Researcher: The binder covers a patch of helices, loops and a strand's edge on a MarR family DNA-binding transcriptional regulator from Caenispirillum bisanense.

Target: MSLFRPDASIGFLTTDVSRLIRRAFERELAASDLPLTVGQARTLAYVVAHAGRRQSALAERMGIEPMTLVNFLDQLEQLGLVERRPHPSDRRAKTVHTTPAAEPLLAALDAIAGRVRARVVAGLTPRRVDALIDTLEHIRDGLTGGEDAS

Starting 92-residue minibinder: GSSRRKEALIAAFADLFREAKISSPAQRQVAEFILRFMKFARRRPEDEYFRSIRKFLEYLREVPERRGDDEDSREQVRLYDRMLAVLDRFAQ

This is the structural model for those sequences.
Amino acid sequence: MSLFRPDASIGFLTTDVSRLIRRAFERELAASDLPLTVGQARTLAYVVAHAGRRQSALAERMGIEPMTLVNFLDQLEQLGLVERRPHPSDRRAKTVHTTPAAEPLLAALDAIAGRVRARVVAGLTPRRVDALIDTLEHIRDGLTGGEDAS
Amino acid sequence: GSSRRKEALIAAFADLFREAKISSPAQRQVAEFILRFMKFARRRPEDEYFRSIRKFLEYLREVPERRGDDEDSREQVRLYDRMLAVLDRFAQ
Repeated sequence: MSLFRPDASIGFLTTDVSRLIRRAFERELAASDLPLTVGQARTLAYVVAHAGRRQSALAERMGIEPMTLVNFLDQLEQLGLVERRPHPSDRRAKTVHTTPAAEPLLAALDAIAGRVRARVVAGLTPRRVDALIDTLEHIRDGLTGGEDAS
Repeated sequence: GSSRRKEALIAAFADLFREAKISSPAQRQVAEFILRFMKFARRRPEDEYFRSIRKFLEYLREVPERRGDDEDSREQVRLYDRMLAVLDRFAQ
């Protein structure tokens, strides 16, 4: 049965690790006085990591429905933390950018992410962490065909 | 820097929101967020605190300006202009 093969174990492990990392982030956020919901905070972090990318690419990277992303971006824009601009070469597309007003929240999010990362990599050498990142990037690129590159 | 000035500013903004009698649920959420953001930002040094609040209000002010020239948008811009004026008195 495919669920007991090594590659099926990869699927279960990555799913579990992703959920556990997300829970760790949520606990850190809840323990902080950061004035953002989990969805708002996650969206803002993705906008920073993919500044100037297409809105559709953000939804794909986050693994959420496009309308769910639109709702979070509407909230963040209402709060003055992001802005959307027309894509320079595709008039039907929008790019998403953080504003300078977001800086204190981004600094706090970075600190939270850093604490979560420290827990995730605890007991691993830097070489193993680098190898893990390289492997995960290879798998992601293979599964997406590299189509989020603009 | 003393947190006394930060608390006075937060209280002054809370008073402005109360006096404005904000009825829109969306506008109330933004007002509540502003107060929470100001409380969150208190951990910053005083000079950075007032600069951060100014930047935040300036970007918030742009939101209704982009929506257009209807009465609700103009009222929001006027509110943010009053908040910036109050901030100037505390930051001096």

What is that surface like?

Modeller: The target offers nonpolar L34, P35, L79, A101, P104 and L105, with acidic residues nearby. The binder meets it mainly through helices 2 and 3. All structures and outcomes here are computed, not measured. Each mutant is compared with the reference, the best design so far.

Researcher: What does Y59→H do in the binder's helix 3?

Modeller: It leaves predicted binding about level, so Y59 stays. Tyrosine lies against target T99, P100 and A101. The smaller histidine gives up T99, and binder F40 and R44 lose target P104, at no evident cost.

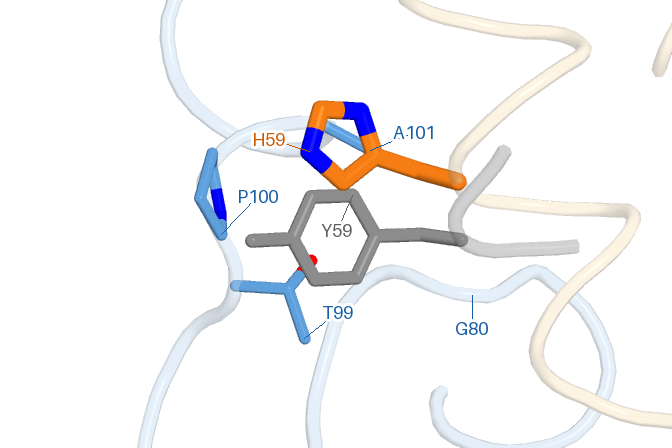
Y59→H near target G80, T99, P100 and A101, with the old side chain gray, the new one orange and target residues blue. In every panel, a dashed line is a polar contact in that particular model; the description keeps to bonds found in a majority of the models.

Researcher: And R36→I, in helix 2?

Modeller: That mutant underperforms in silico. Arginine rests against target P35, whereas with isoleucine the complex has no reliable placement. A short, branched side chain may lack the reach or polarity this spot needs.

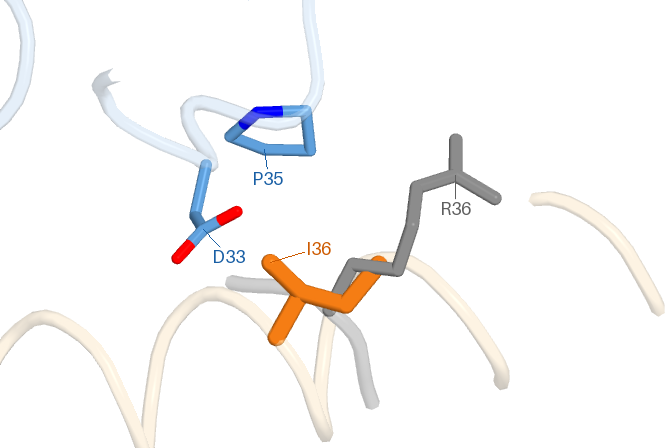
R36→I beside target D33 and P35.

Researcher: How does its neighbour F37→H fare?

Modeller: It is predicted to weaken binding. Phenylalanine covers target P104 and L105, and the histidine mutant's position is uncertain. A polar ring is probably a poor partner for those hydrocarbon side chains.

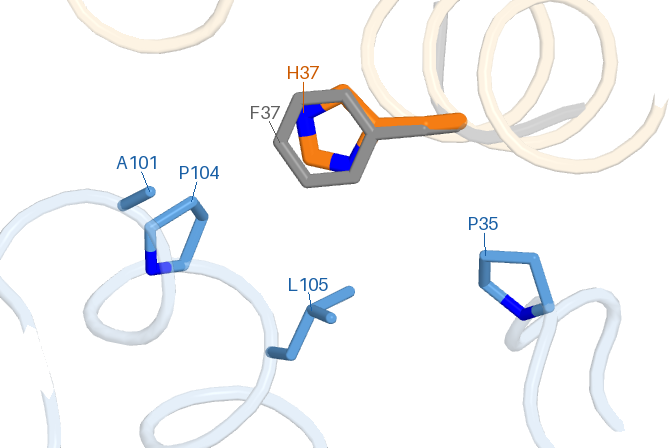
F37→H with target P35, A101, P104 and L105.

Researcher: What about F40→L in helix 2 together with R67→S in a loop?

Modeller: The pair underperforms in silico, with no dependable binding arrangement. F40 spans target D33, L34, P35, P104, L105 and A108, while R67 has no lasting contact. That makes the lost ring the likelier cause, though this mutant cannot separate the two.

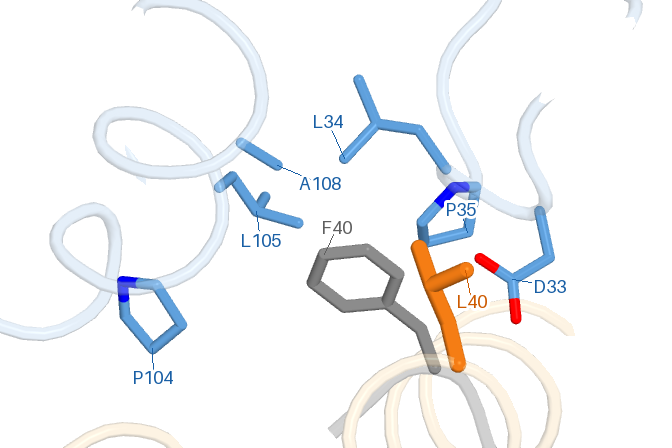
F40→L, laid onto the earlier design's pose, with target D33, L34, P35, P104, L105 and A108.

Researcher: What happens with A41→V, also in helix 2?

Modeller: It is predicted to strengthen binding greatly and becomes the reference. Alanine makes no steady contact, but valine reaches target P104, plausibly filling a gap beside the proline ring. Elsewhere, binder K55 gains target A101, V63 meets target Q78, and R66 forms a salt bridge with target E77, so the whole binder may sit more snugly.

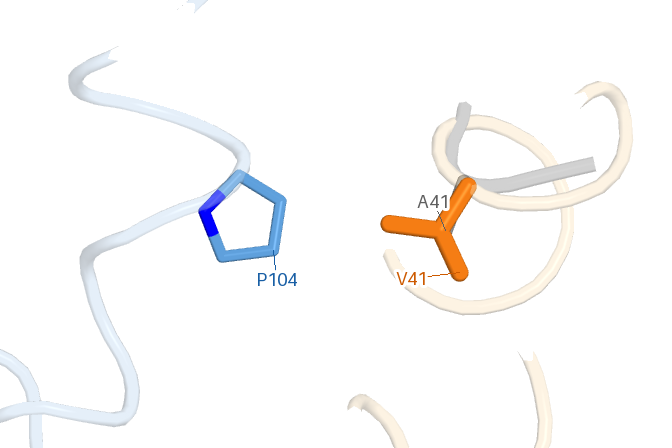
A41→V next to target P104.

Researcher: On that reference, what comes of G1→S at the N-terminus with Y59→R?

Modeller: This mutant underperforms in silico. Position 1 has no stable contact either way. Arginine keeps target T99, adds G80 and pairs with E83, but leaves P100 and A101, as does binder K55. The salt bridge seems a poor trade for the ring's packing, although the terminal replacement could contribute.

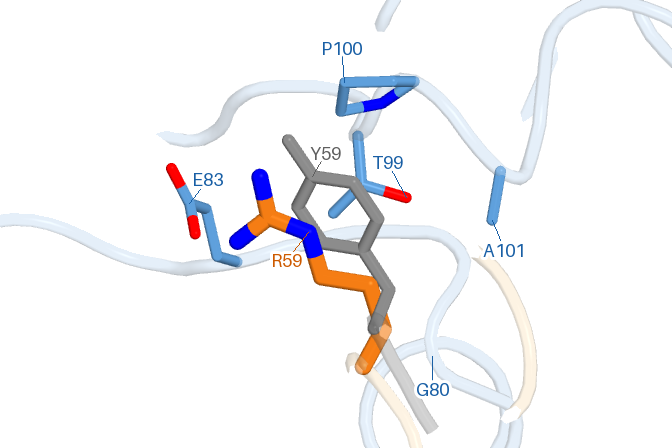
Y59→R among target G80, E83, T99, P100 and A101.

Researcher: Suppose helix 2 takes both F33→I and F37→M?

Modeller: Predicted binding weakens sharply. Binder F33 touches target P35, L36 and L79, while isoleucine retains only L79. Methionine keeps target L105 but exchanges P104 for P35. Binder R36 gains a hydrogen bond to the target's L34 backbone, yet K55 and F56 lose target A101 and the R66 salt bridge disappears. Both newcomers are nonpolar, so shape and size probably matter, but neither can be blamed alone.

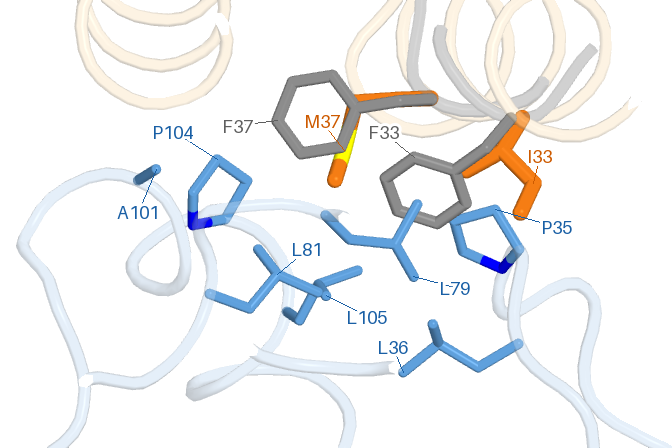
F33→I and F37→M with target P35, L36, L79, L81, A101, P104 and L105.

Researcher: Does A11→Q in helix 1 matter?

Modeller: It makes no appreciable difference in silico and is not kept. Neither side chain engages the target, which fits a position away from the interface.

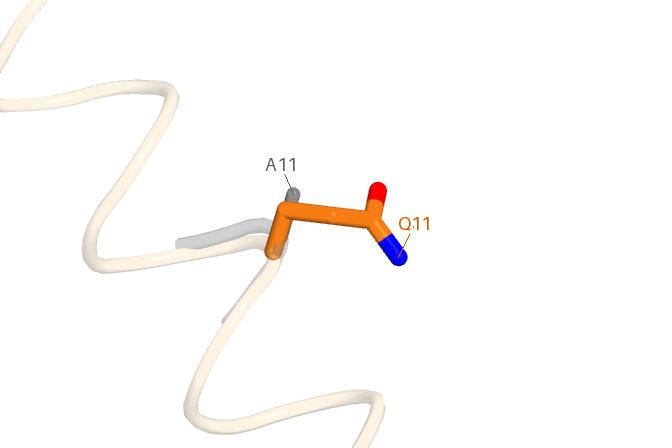
A11→Q, with no target residue close enough to be drawn.

Researcher: And R66→K, in the loop after helix 3?

Modeller: The mutant roughly ties with the reference in silico, so arginine remains. The salt bridge moves from target E77 to E83, and binder K55 loses target A101. Either acidic partner appears to serve for this positive charge.

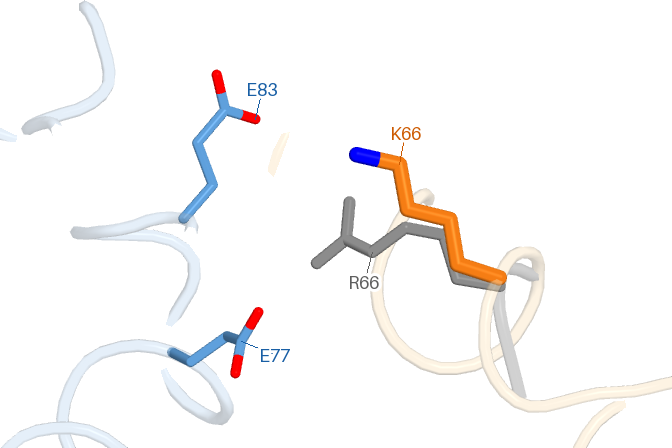
R66→K with target E77 and E83.

Researcher: How about F33→M combined with R44→K, just past helix 2?

Modeller: Together they underperform badly in silico, and the binder's placement becomes doubtful. In the reference, F33 meets target P35, L36 and L79, while R44 pairs with target E103 and leans on P104. Methionine stays nonpolar and lysine stays positive, but each lacks its predecessor's flat end group. Either loss could be responsible.

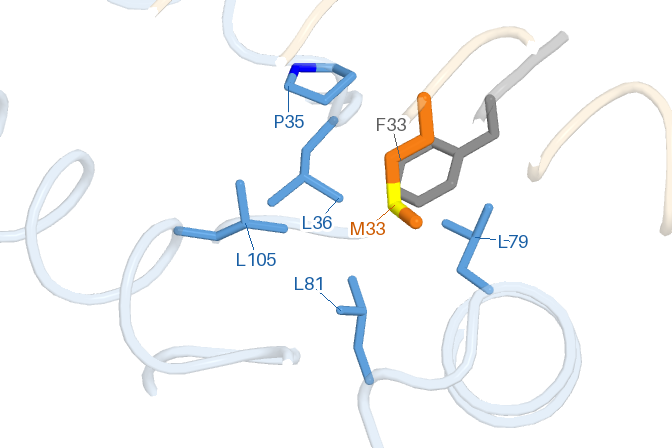
F33→M near target P35, L36, L79, L81 and L105.

Researcher: What does F40→L do by itself?

Modeller: It is predicted to weaken binding severely, again leaving no trustworthy pose. On this reference, the replacement does damage without R67→S. Leucine is presumably too small to stretch from target D33, L34 and P35 across to L105 and A108 as phenylalanine does.

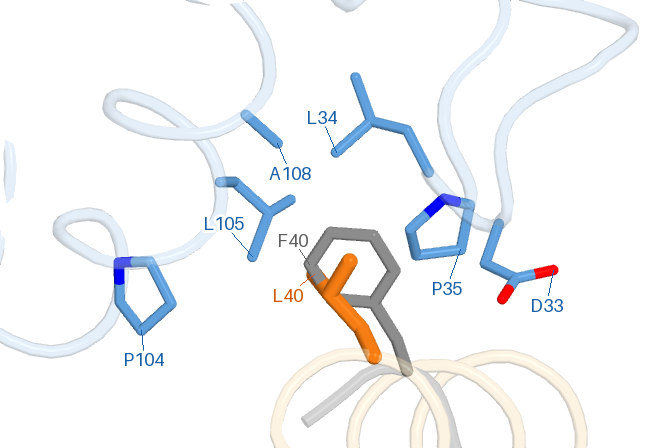
F40→L facing target D33, L34, P35, P104, L105 and A108.

Researcher: And Y59→F, which removes just a hydroxyl?

Modeller: It underperforms in silico by a wide margin. The ring keeps target P100 and A101 but loses T99. Binder K55 also parts from target P100 and A101, and R43 from target D33. Histidine lost T99 harmlessly on the starting design, so that contact alone is no explanation. A ring with a polar group may be what suits this position.

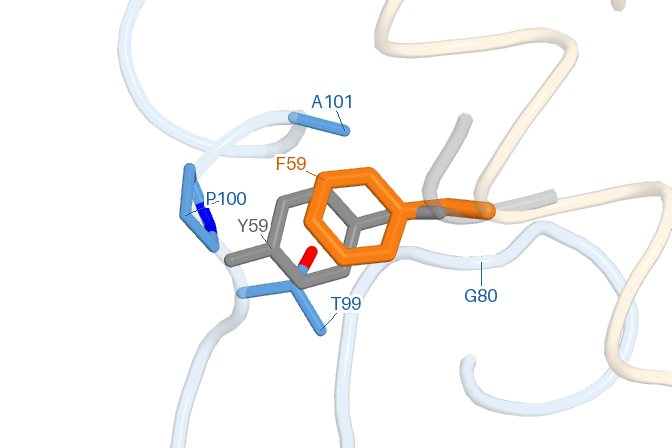
Y59→F beside target G80, T99, P100 and A101.

Researcher: What follows from K55→T with L60→I, both in helix 3?

Modeller: This mutant far outperforms the reference in silico, and both replacements carry forward. Threonine keeps target P100 but not A101, isoleucine touches target L79 just as leucine does, and binder R66 loses its bridge to target E77. These contacts don't account for the gain. The branched side chains may fit more closely, but their contributions cannot be separated.

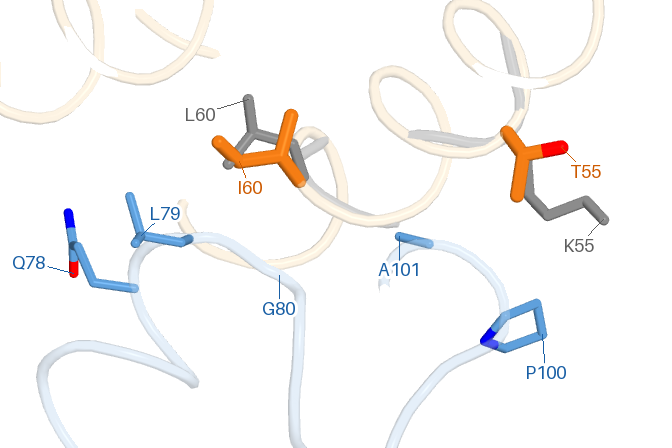
L60→I and K55→T with target Q78, L79, G80, P100 and A101.

Researcher: With those in place, what does F56→L do in the same helix?

Modeller: It is predicted to strengthen binding, giving a new reference. Leucine preserves the contact with target A101, while binder F33 gains target L81 and L105, and T55 reaches target A101. Less bulk here may let neighbouring side chains settle against the target.

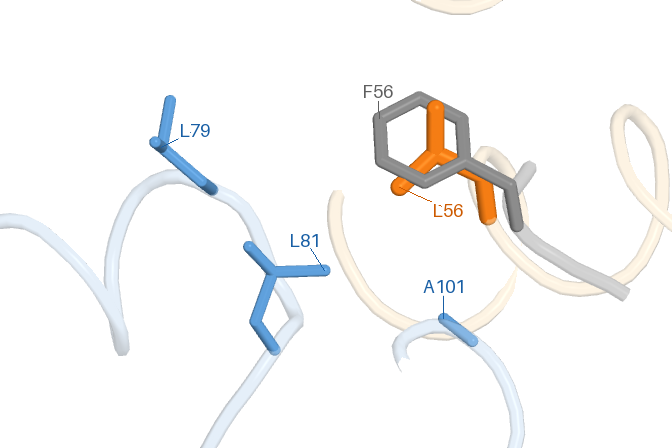
F56→L near target L79, L81 and A101.

Researcher: What about S52→W, earlier in helix 3?

Modeller: Predicted binding is essentially unchanged, and serine stays. Serine only grazes target P104, whereas tryptophan covers E103 and P104. However, binder R44 loses those same partners, Y59 loses target A101, and binder E62 comes near the like charge of target E83. The gains and losses seem to cancel.

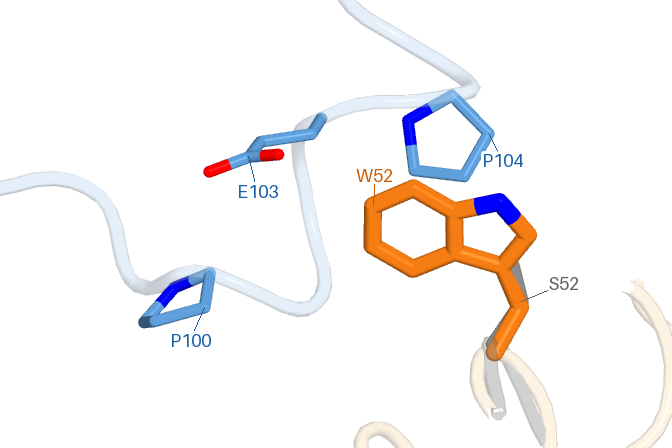
S52→W with target P100, E103 and P104.

Researcher: Which design comes out best overall?

Modeller: The one carrying A41→V, K55→T, F56→L and L60→I. It far outperforms the start in silico, and its interface is predicted with confidence.

Final design: GSSRRKEALIAAFADLFREAKISSPAQRQVAEFILRFMKFVRRRPEDEYFRSIRTLLEYIREVPERRGDDEDSREQVRLYDRMLAVLDRFAQ

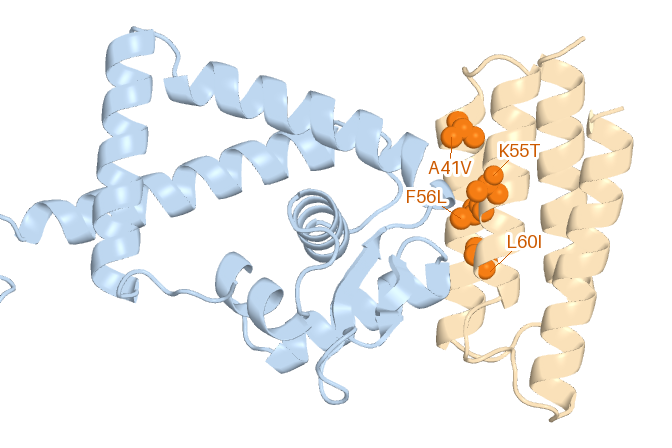
The final complex, with the target pale blue, the binder pale orange and side chains that differ from the start as orange spheres.

Researcher: So what does this target want from a binder?

Modeller: The predictions favor phenylalanines at binder positions 33, 37 and 40, covering the nonpolar surface around target P35, L79, P104 and L105, with the support for F33 coming only from paired replacements. Beside them, they favor valine at 41 against target P104, arginine at 36 along target P35, and keeping R44 near target E103.

On helix 3, they favor modestly sized side chains: L56 against target A101, plus T55 and I60 as a pair, facing target P100 and L79. Position 59 appears to need a ring with a polar group, preferably the established tyrosine.

They argue against shrinking F40, putting histidine at 37 or isoleucine at 36, and removing Y59's hydroxyl. Nor do they reward a new salt bridge or a bulky side chain that comes at the expense of existing packing.